Researcher: The target is a peptidyl-tRNA hydrolase from Meliponini: MKYRNKNQCGERKSNKSINPLINRRQPDPLQYVFYAILNTDLQMNQGIAAANIAIALMFLYNKLETNNVKCQYIDCWKRNGQRIIILKGYDHKHLKYLQEEVKFLALGTYVVRNKWNRNGTIKVLAVFGQKEYLQEVFEGLSYLR

The starting antibody Fv, numbered sequentially along each chain, is: VH: EVQLVESGGGLVQPGGSLRLSCAASEFTSGNDRYSWVRQAPGKGLEWVSVIFPSGSTDYADSVKGRFTISRDSSKNTLYLQMNSLRAEDTAVYYCARRDGIFGFKYWGQGTLVTVSS VL: DIQMTQPPSPLFASVGDRVTITCRASQSIGKLLAWYQQKPGKAPKLLIYKASTLQSGVPSRFSGSGSETEFTLTISSLQPDDFATYYCQQYLMLPHTFGQGTKVEIK

A model of the two together, with the target as the first chain:
Amino acid sequence: MKYRNKNQCGERKSNKSINPLINRRQPDPLQYVFYAILNTDLQMNQGIAAANIAIALMFLYNKLETNNVKCQYIDCWKRNGQRIIILKGYDHKHLKYLQEEVKFLALGTYVVRNKWNRNGTIKVLAVFGQKEYLQEVFEGLSYLR
Amino acid sequence: EVQLVESGGGLVQPGGSLRLSCAASEFTSGNDRYSWVRQAPGKGLEWVSVIFPSGSTDYADSVKGRFTISRDSSKNTLYLQMNSLRAEDTAVYYCARRDGIFGFKYWGQGTLVTVSS
Amino acid sequence: DIQMTQPPSPLFASVGDRVTITCRASQSIGKLLAWYQQKPGKAPKLLIYKASTLQSGVPSRFSGSGSETEFTLTISSLQPDDFATYYCQQYLMLPHTFGQGTKVEIK
């Protein structure tokens, strides 16, 4: 079995007074979710779109899971349904706008571009955070079919 | 509870410049989005510019390259630098604040800019 | 850019009338639409956001409905204070475009 740096998140959680019985009161409003917003203007075929969505989500997950503070939110996401929502964005400008809208609401974001530099067209915007806050931004977008 | 007050409007000749100010009673958390919205006499509302908490900006095509939005958080003040003014820029200019996705809750009283020879 | 279209003519109504103002978007905006009221010489006032959510302090006679491309502001019983111009605005993406406005005038 491979050793992982799990003890930073586990140790931080074990040092906190987390009562398992709190789950009996009412649904925890702190539901965490991954969103992936696809740039549909690029007209990627299904396979290429799926691959870029997977890349964006995998890198965002890794970025958060290896963070000493934010890994606790990933642990909560793992225990609470592992929710992923995939939506259609209109174009690069729209995805840049969405990135600005979520910047201080999200726990993390990641973008996949057609080039390594910041001048590249955004293919996918991935966002992680509390569903309650993020759904307000993304409510107007259609699901990817 | 948020108060916005515009100033700096006036009469200016075509090709001239003018800087509008918007004093805010508070510049709060990183969720505030400030915009300029203008209204030509007898006409509708036109969005002009936005500044995001990150400092990122955007502009309507009609003003891009001529207008610059900025802020000074230490003074709780938003600015609109208007250069190369044209007659069609004549309008009441409002500053407005949007908290997240809730539309523009807060508006100033407006300041009139008249561009005329 | 997303175009927001409101009917161009003034809407004539009497106190007590049910008034309906429409707004059409050139493409789907989901529910990311706001309604504003403006009286002469005054700044616009936010009435409704997210197509149907009433802003705090706005009388319950105001309501909004619709989604995607078709939206409606309704005043269930027009009051003297409601003679004004009403604007819709999309905020799905920049530029945050406004409709042309619909002026509600006394019949």

Modeller: Every structure and outcome here is a computed prediction, with no binding measurements behind it.

Researcher: Would VH F52W, VH S56W and VL I29V make the binder better?

Modeller: Probably, yes, and this variant becomes the parent. In CDR-H2, W52 keeps the packing on target Y97 and E100 and adds a hydrogen bond to E101, which phenylalanine cannot donate. W56 gives up serine's hydrogen bond to target E100 but lies across K93, K96, Y97 and E100, while VH D58 gains a salt bridge to K93. VL 29 only grazes the target either way. The tryptophans plausibly explain the gain, though neither is isolated.

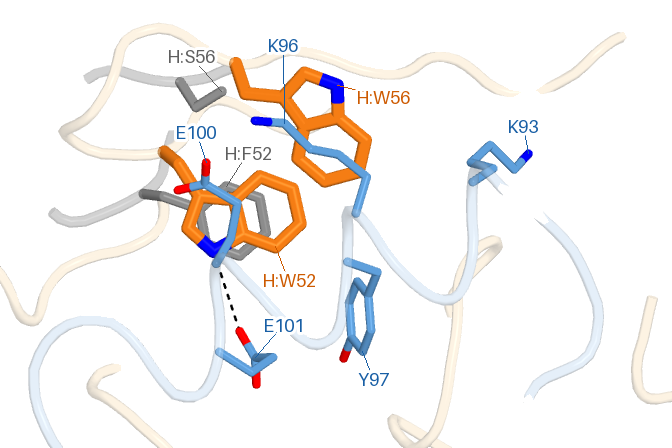
VH F52W and S56W beside target K93, K96, Y97, E100 and E101, with old side chains gray, new ones orange and target residues blue. Only one of the repeated predictions is pictured each time, with dashes for its possible hydrogen bonds; the text follows the consensus of the predictions, so the two can differ.

Researcher: Is VH D58N with VL Q27S and L92R a gain, a loss or neutral?

Modeller: Neutral, by prediction, so the parent stays. VH N58 loses the salt bridge to target K93, VL S27 loses the hydrogen bond and packing with target Y90, and VL R92 only brushes the target where leucine sat against G140 and L141. VL L94 gains packing on target K93, but the contacts don't really explain why the losses cost so little.

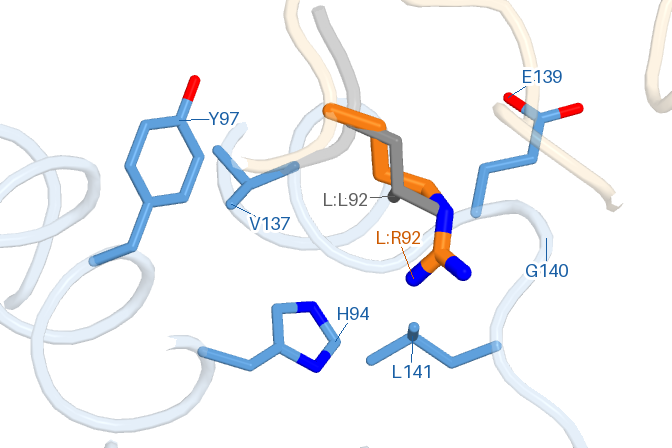
VL L92R near target H94, Y97, G140 and L141.

Researcher: Do VH W56S and G100F hurt binding?

Modeller: No, they are predicted to help, and both are carried forward. In CDR-H3, glycine barely reached target E101, whereas F100 rests against L105, E136 and V137. Restoring VH S56 recovers the hydrogen bond to target E100, at the cost of tryptophan's broad packing and the VH D58 salt bridge. Covering hydrophobic surface may drive the gain, but the serine could share the credit.

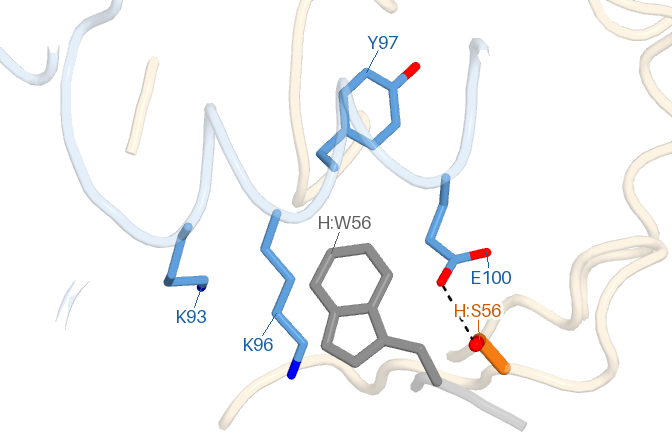
VH W56S beside target K93, K96, Y97 and E100.

Researcher: With VH R98F and VL S28W, is binding stronger or weaker?

Modeller: Much weaker, as modelled. Arginine in CDR-H3 formed a salt bridge with target E101 and a hydrogen bond with Y97; phenylalanine merely packs on Y97. In CDR-L1, W28 lies against target K88, G89 and Y90, but the backbone hydrogen bond to Y90 goes. VH F100 also slips off target L105. Added aromatic surface seems a poor substitute for these polar contacts.

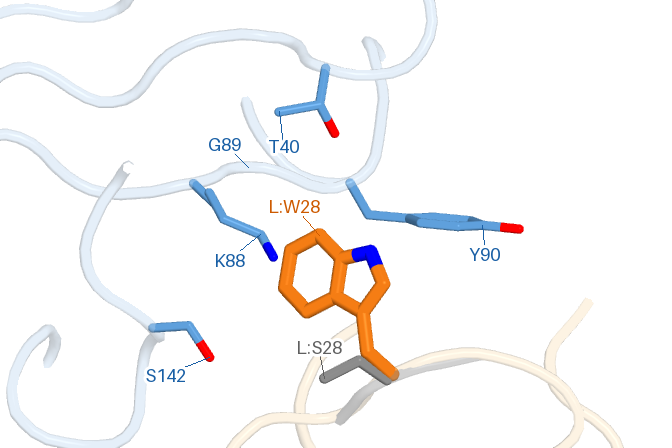
VL S28W near target K88, G89 and Y90, with the old binder laid onto the new pose.

Researcher: Do VH G30M and S56G give a stronger binder than the parent, or a weaker one?

Modeller: A weaker one is predicted. M30 in CDR-H1 settles against target F104, which glycine hardly touched. G56, however, has no hydroxyl to bond with target E100, and VH W52 loses its hydrogen bond to E101. Those losses may outweigh the new packing.

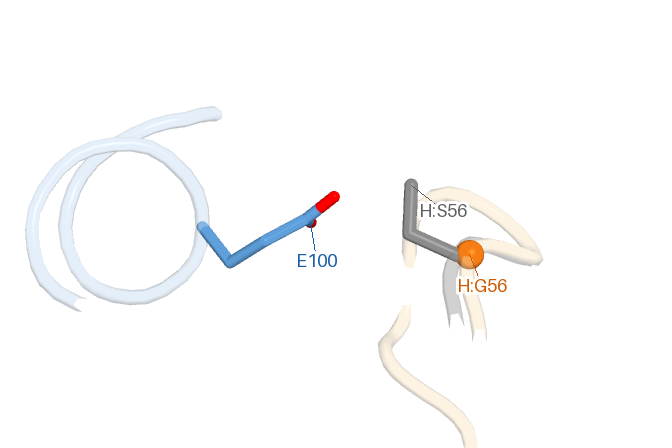
VH S56G beside target E100.

Researcher: What's the likely effect of VH W52Y, VH R98G and VL H96F?

Modeller: Likely a large loss in binding. VH Y52 still packs on target E100 but lets go of Y97 and E101, and VH G98 cannot replace arginine's bonds to those same residues. VL F96 packs on target Y97 as histidine did. Both variants lacking VH R98 fare very badly, which suggests its charge matters, though each carries other mutations.

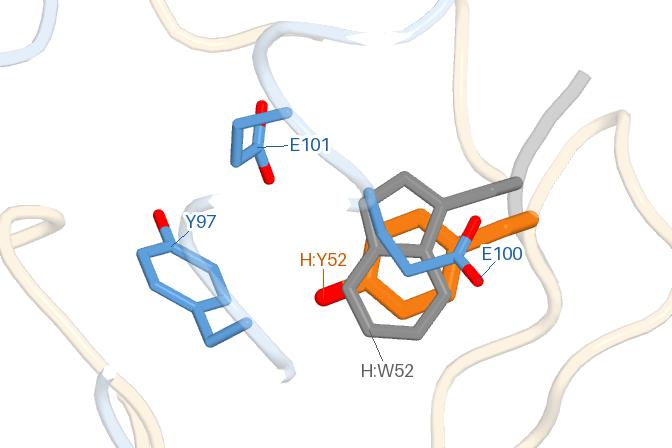
VH W52Y beside target Y97, E100 and E101.

Researcher: Would VL L32K and L92F improve the binder?

Modeller: Probably, and by a wide margin, making this the new parent. In CDR-L1, leucine only grazed target V137. K32 hydrogen-bonds to the backbone of target E136, V137 and E139 and forms a salt bridge with E139. A helix ends there, and its exposed carbonyls suit a positive amine. In CDR-L3, F92 keeps leucine's contacts with target Y90, H94 and G140 and reaches L141 too. VL K31 also gains a backbone hydrogen bond to target E139.

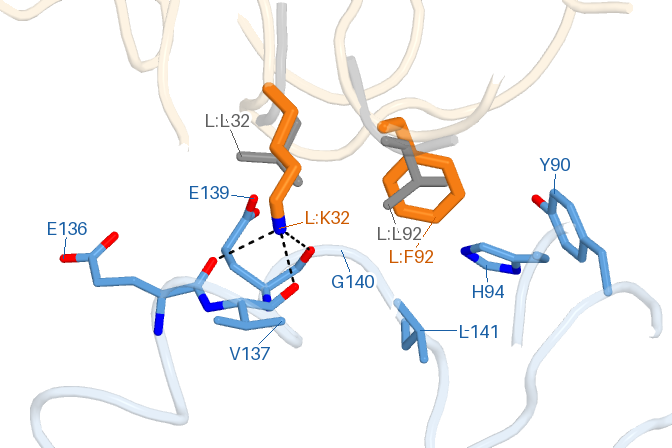
VL L92F and L32K among target Y90, H94, E136, V137, E139, G140 and L141.

Researcher: How would you label VH G30N with F100Y: gain, loss or neutral?

Modeller: Neutral in the prediction. N30 adds packing on target F104, and Y100 sits on target L105 as phenylalanine did, with no new hydrogen bond from its hydroxyl. The parent stays.

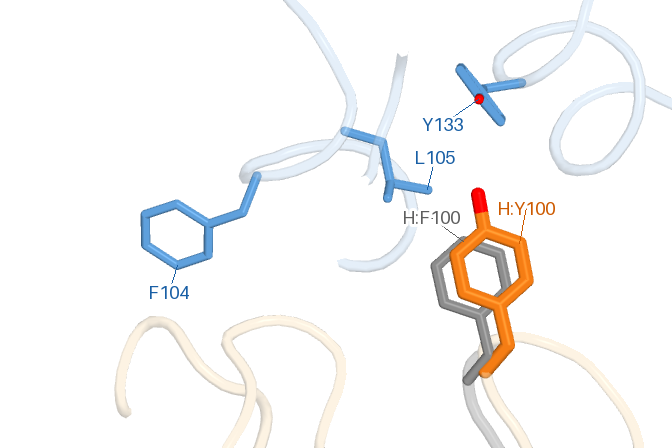
VH F100Y near target F104, L105 and Y133.

Researcher: Do VH R33T and VL K31A hurt?

Modeller: No, predicted binding is essentially unchanged. Threonine in CDR-H1 loses arginine's salt bridge, hydrogen bond and packing with target E101, perhaps tolerably because VH R98 still pairs with that glutamate. VL A31 keeps the bond to target E139, since it comes from the backbone, and VL K32 takes over the packing there.

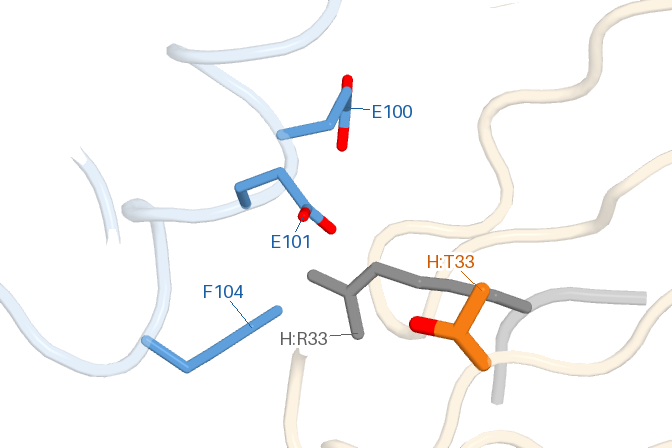
VH R33T beside target E100, E101 and F104.

Researcher: Stronger or weaker for VH R33F with F102S?

Modeller: Neither; they are modelled as about equal. F33 packs on target E101 without arginine's polar bonds, and S102 in CDR-H3 gives up only a glancing contact with target E136. Again, VH R33 looks less important than its contacts suggest.

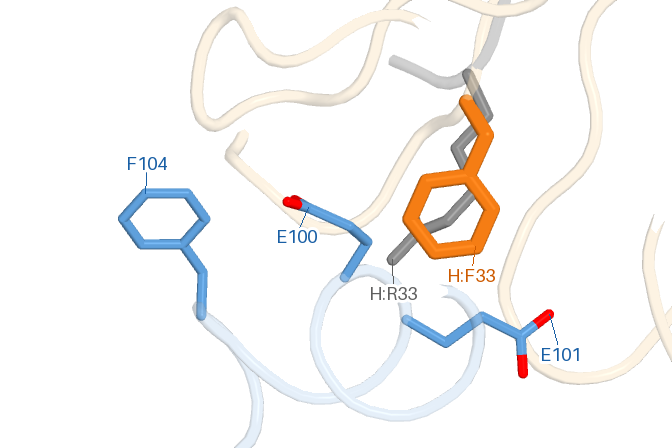
VH R33F beside target E100, E101 and F104.

Researcher: Which describes VH S54K with VL Y91D and F92P, a stronger binder than the parent or a weaker one?

Modeller: A far weaker one, by prediction. VH K54 trades serine's hydrogen bond to target E100 for packing on F104. VL D91 keeps the backbone bond to target Y97 but brings a negative charge toward an acidic surface. VL P92 abandons most of phenylalanine's packing on target Y90, H94, G140 and L141. Any of these could contribute.

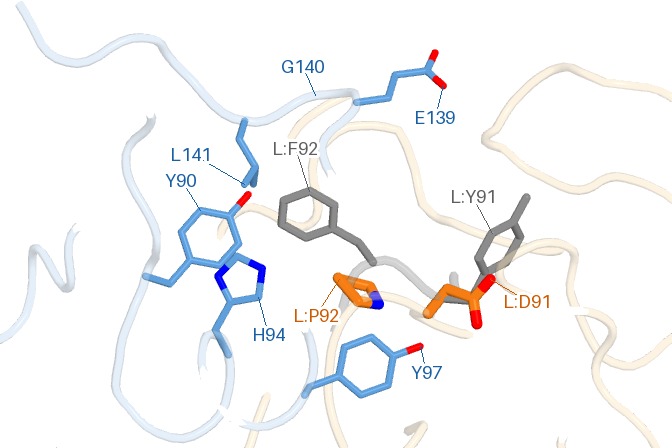
VL F92P and Y91D near target Y90, H94, Y97, G140 and L141.

Researcher: What should we expect from VH G30S and VL K32L?

Modeller: Likely a loss in binding. VH 30 barely meets target F104 before or after. Leucine at VL 32 can form none of lysine's bonds to target E136, V137 and E139, and VL K31 loses its backbone bond as well. This points to the lysine as a real part of the earlier gain.

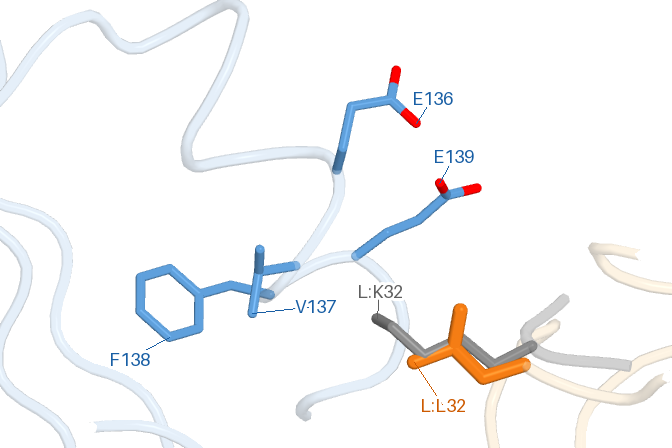
VL K32L beside target E136, V137, F138 and E139.

Researcher: Would VH G30S, VH F100G and VL K31R make it better?

Modeller: Probably not; it looks unchanged. VH S30 again only skims target F104, and VL R31 meets target E139 just as lysine did. VH G100 loses the packing on target L105, but CDR-H3 picks up hydrogen bonds to target L21 and N23. These may compensate, so VH F100 cannot be called essential.

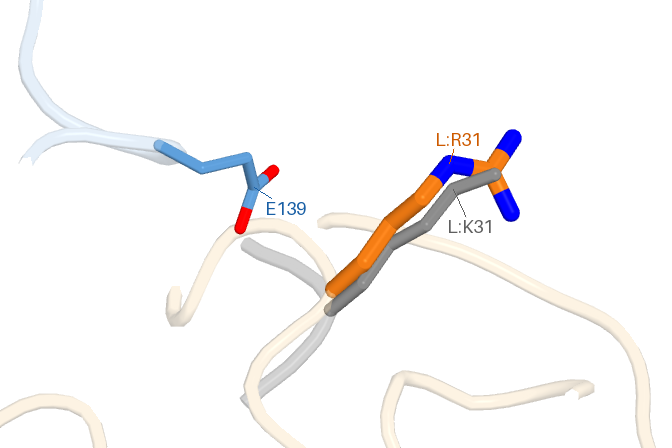
VL K31R beside target E139.

Researcher: Gain, loss or neutral for VH G30A, N31Y and R33L?

Modeller: A predicted loss. A30 hardly touches target F104, Y31 gains packing on L105, and L33 leaves E101. VL K32 also loses its bond to the backbone of target E139. Other replacements of VH R33 were tolerated, so its lost salt bridge alone is an unlikely explanation, and the cause remains unclear.

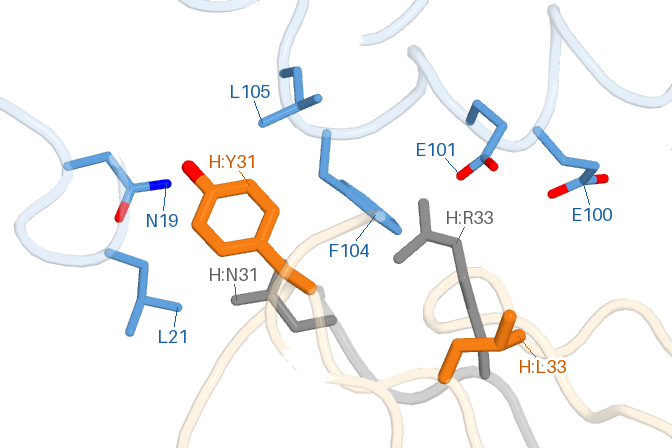
VH R33L and N31Y near target E100, E101, F104 and L105.

Researcher: Do VH R33F and VL K32R hurt binding?

Modeller: Yes, badly, according to the prediction. VH F33 again just packs on target E101. VL R32 keeps the backbone bond to target V137 but loses those to E136 and E139, and its salt bridge moves from E139 to E101. Since VH R33F appeared in a neutral variant, the arginine is the main suspect: its broad, flat tip may not fit where lysine's compact amine does.

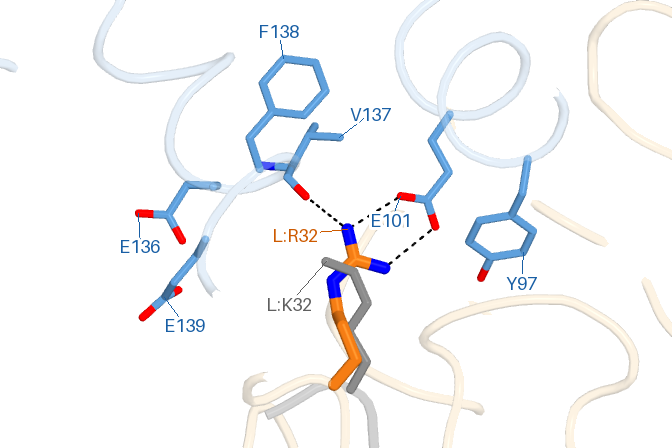
VL K32R near target E101, E136, V137 and E139.

Researcher: Which design is best overall?

Modeller: The one carrying VH F52W and G100F with VL I29V, L32K and L92F. It is predicted to bind far better than the start, with a confidently modelled interface: VH: EVQLVESGGGLVQPGGSLRLSCAASEFTSGNDRYSWVRQAPGKGLEWVSVIWPSGSTDYADSVKGRFTISRDSSKNTLYLQMNSLRAEDTAVYYCARRDFIFGFKYWGQGTLVTVSS VL: DIQMTQPPSPLFASVGDRVTITCRASQSVGKKLAWYQQKPGKAPKLLIYKASTLQSGVPSRFSGSGSETEFTLTISSLQPDDFATYYCQQYFMLPHTFGQGTKVEIK

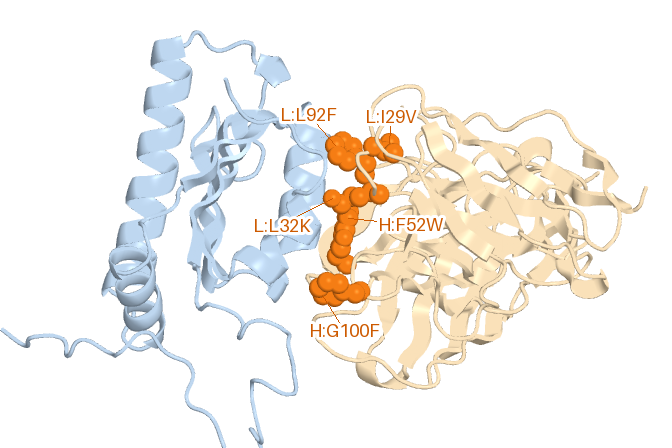
The final complex, with the target pale blue, the binder pale orange and side chains that differ from the start as orange spheres.

Researcher: What does this target want from a binder?

Modeller: The predictions favor lysine at VL 32, against the backbone of target E136, V137 and E139, and a large hydrophobic side chain such as VL F92 over target Y90, H94, G140 and L141. On the helix bearing target Y97, E100 and E101, they favor VH R98 for charge pairing, VH W52 for packing and hydrogen bonding, and hydroxyls at VH 54 and 56. An aromatic at VH 100 suits target L105 but may be dispensable, while VH 33 and VL 31 show some tolerance.

They argue against leucine or arginine at VL 32, removing VH R98, and trading polar contacts for extra packing on target F104. Aspartate at VL 91 and proline at VL 92 are also suspect. Because mutations always come in groups, each preference is an inference.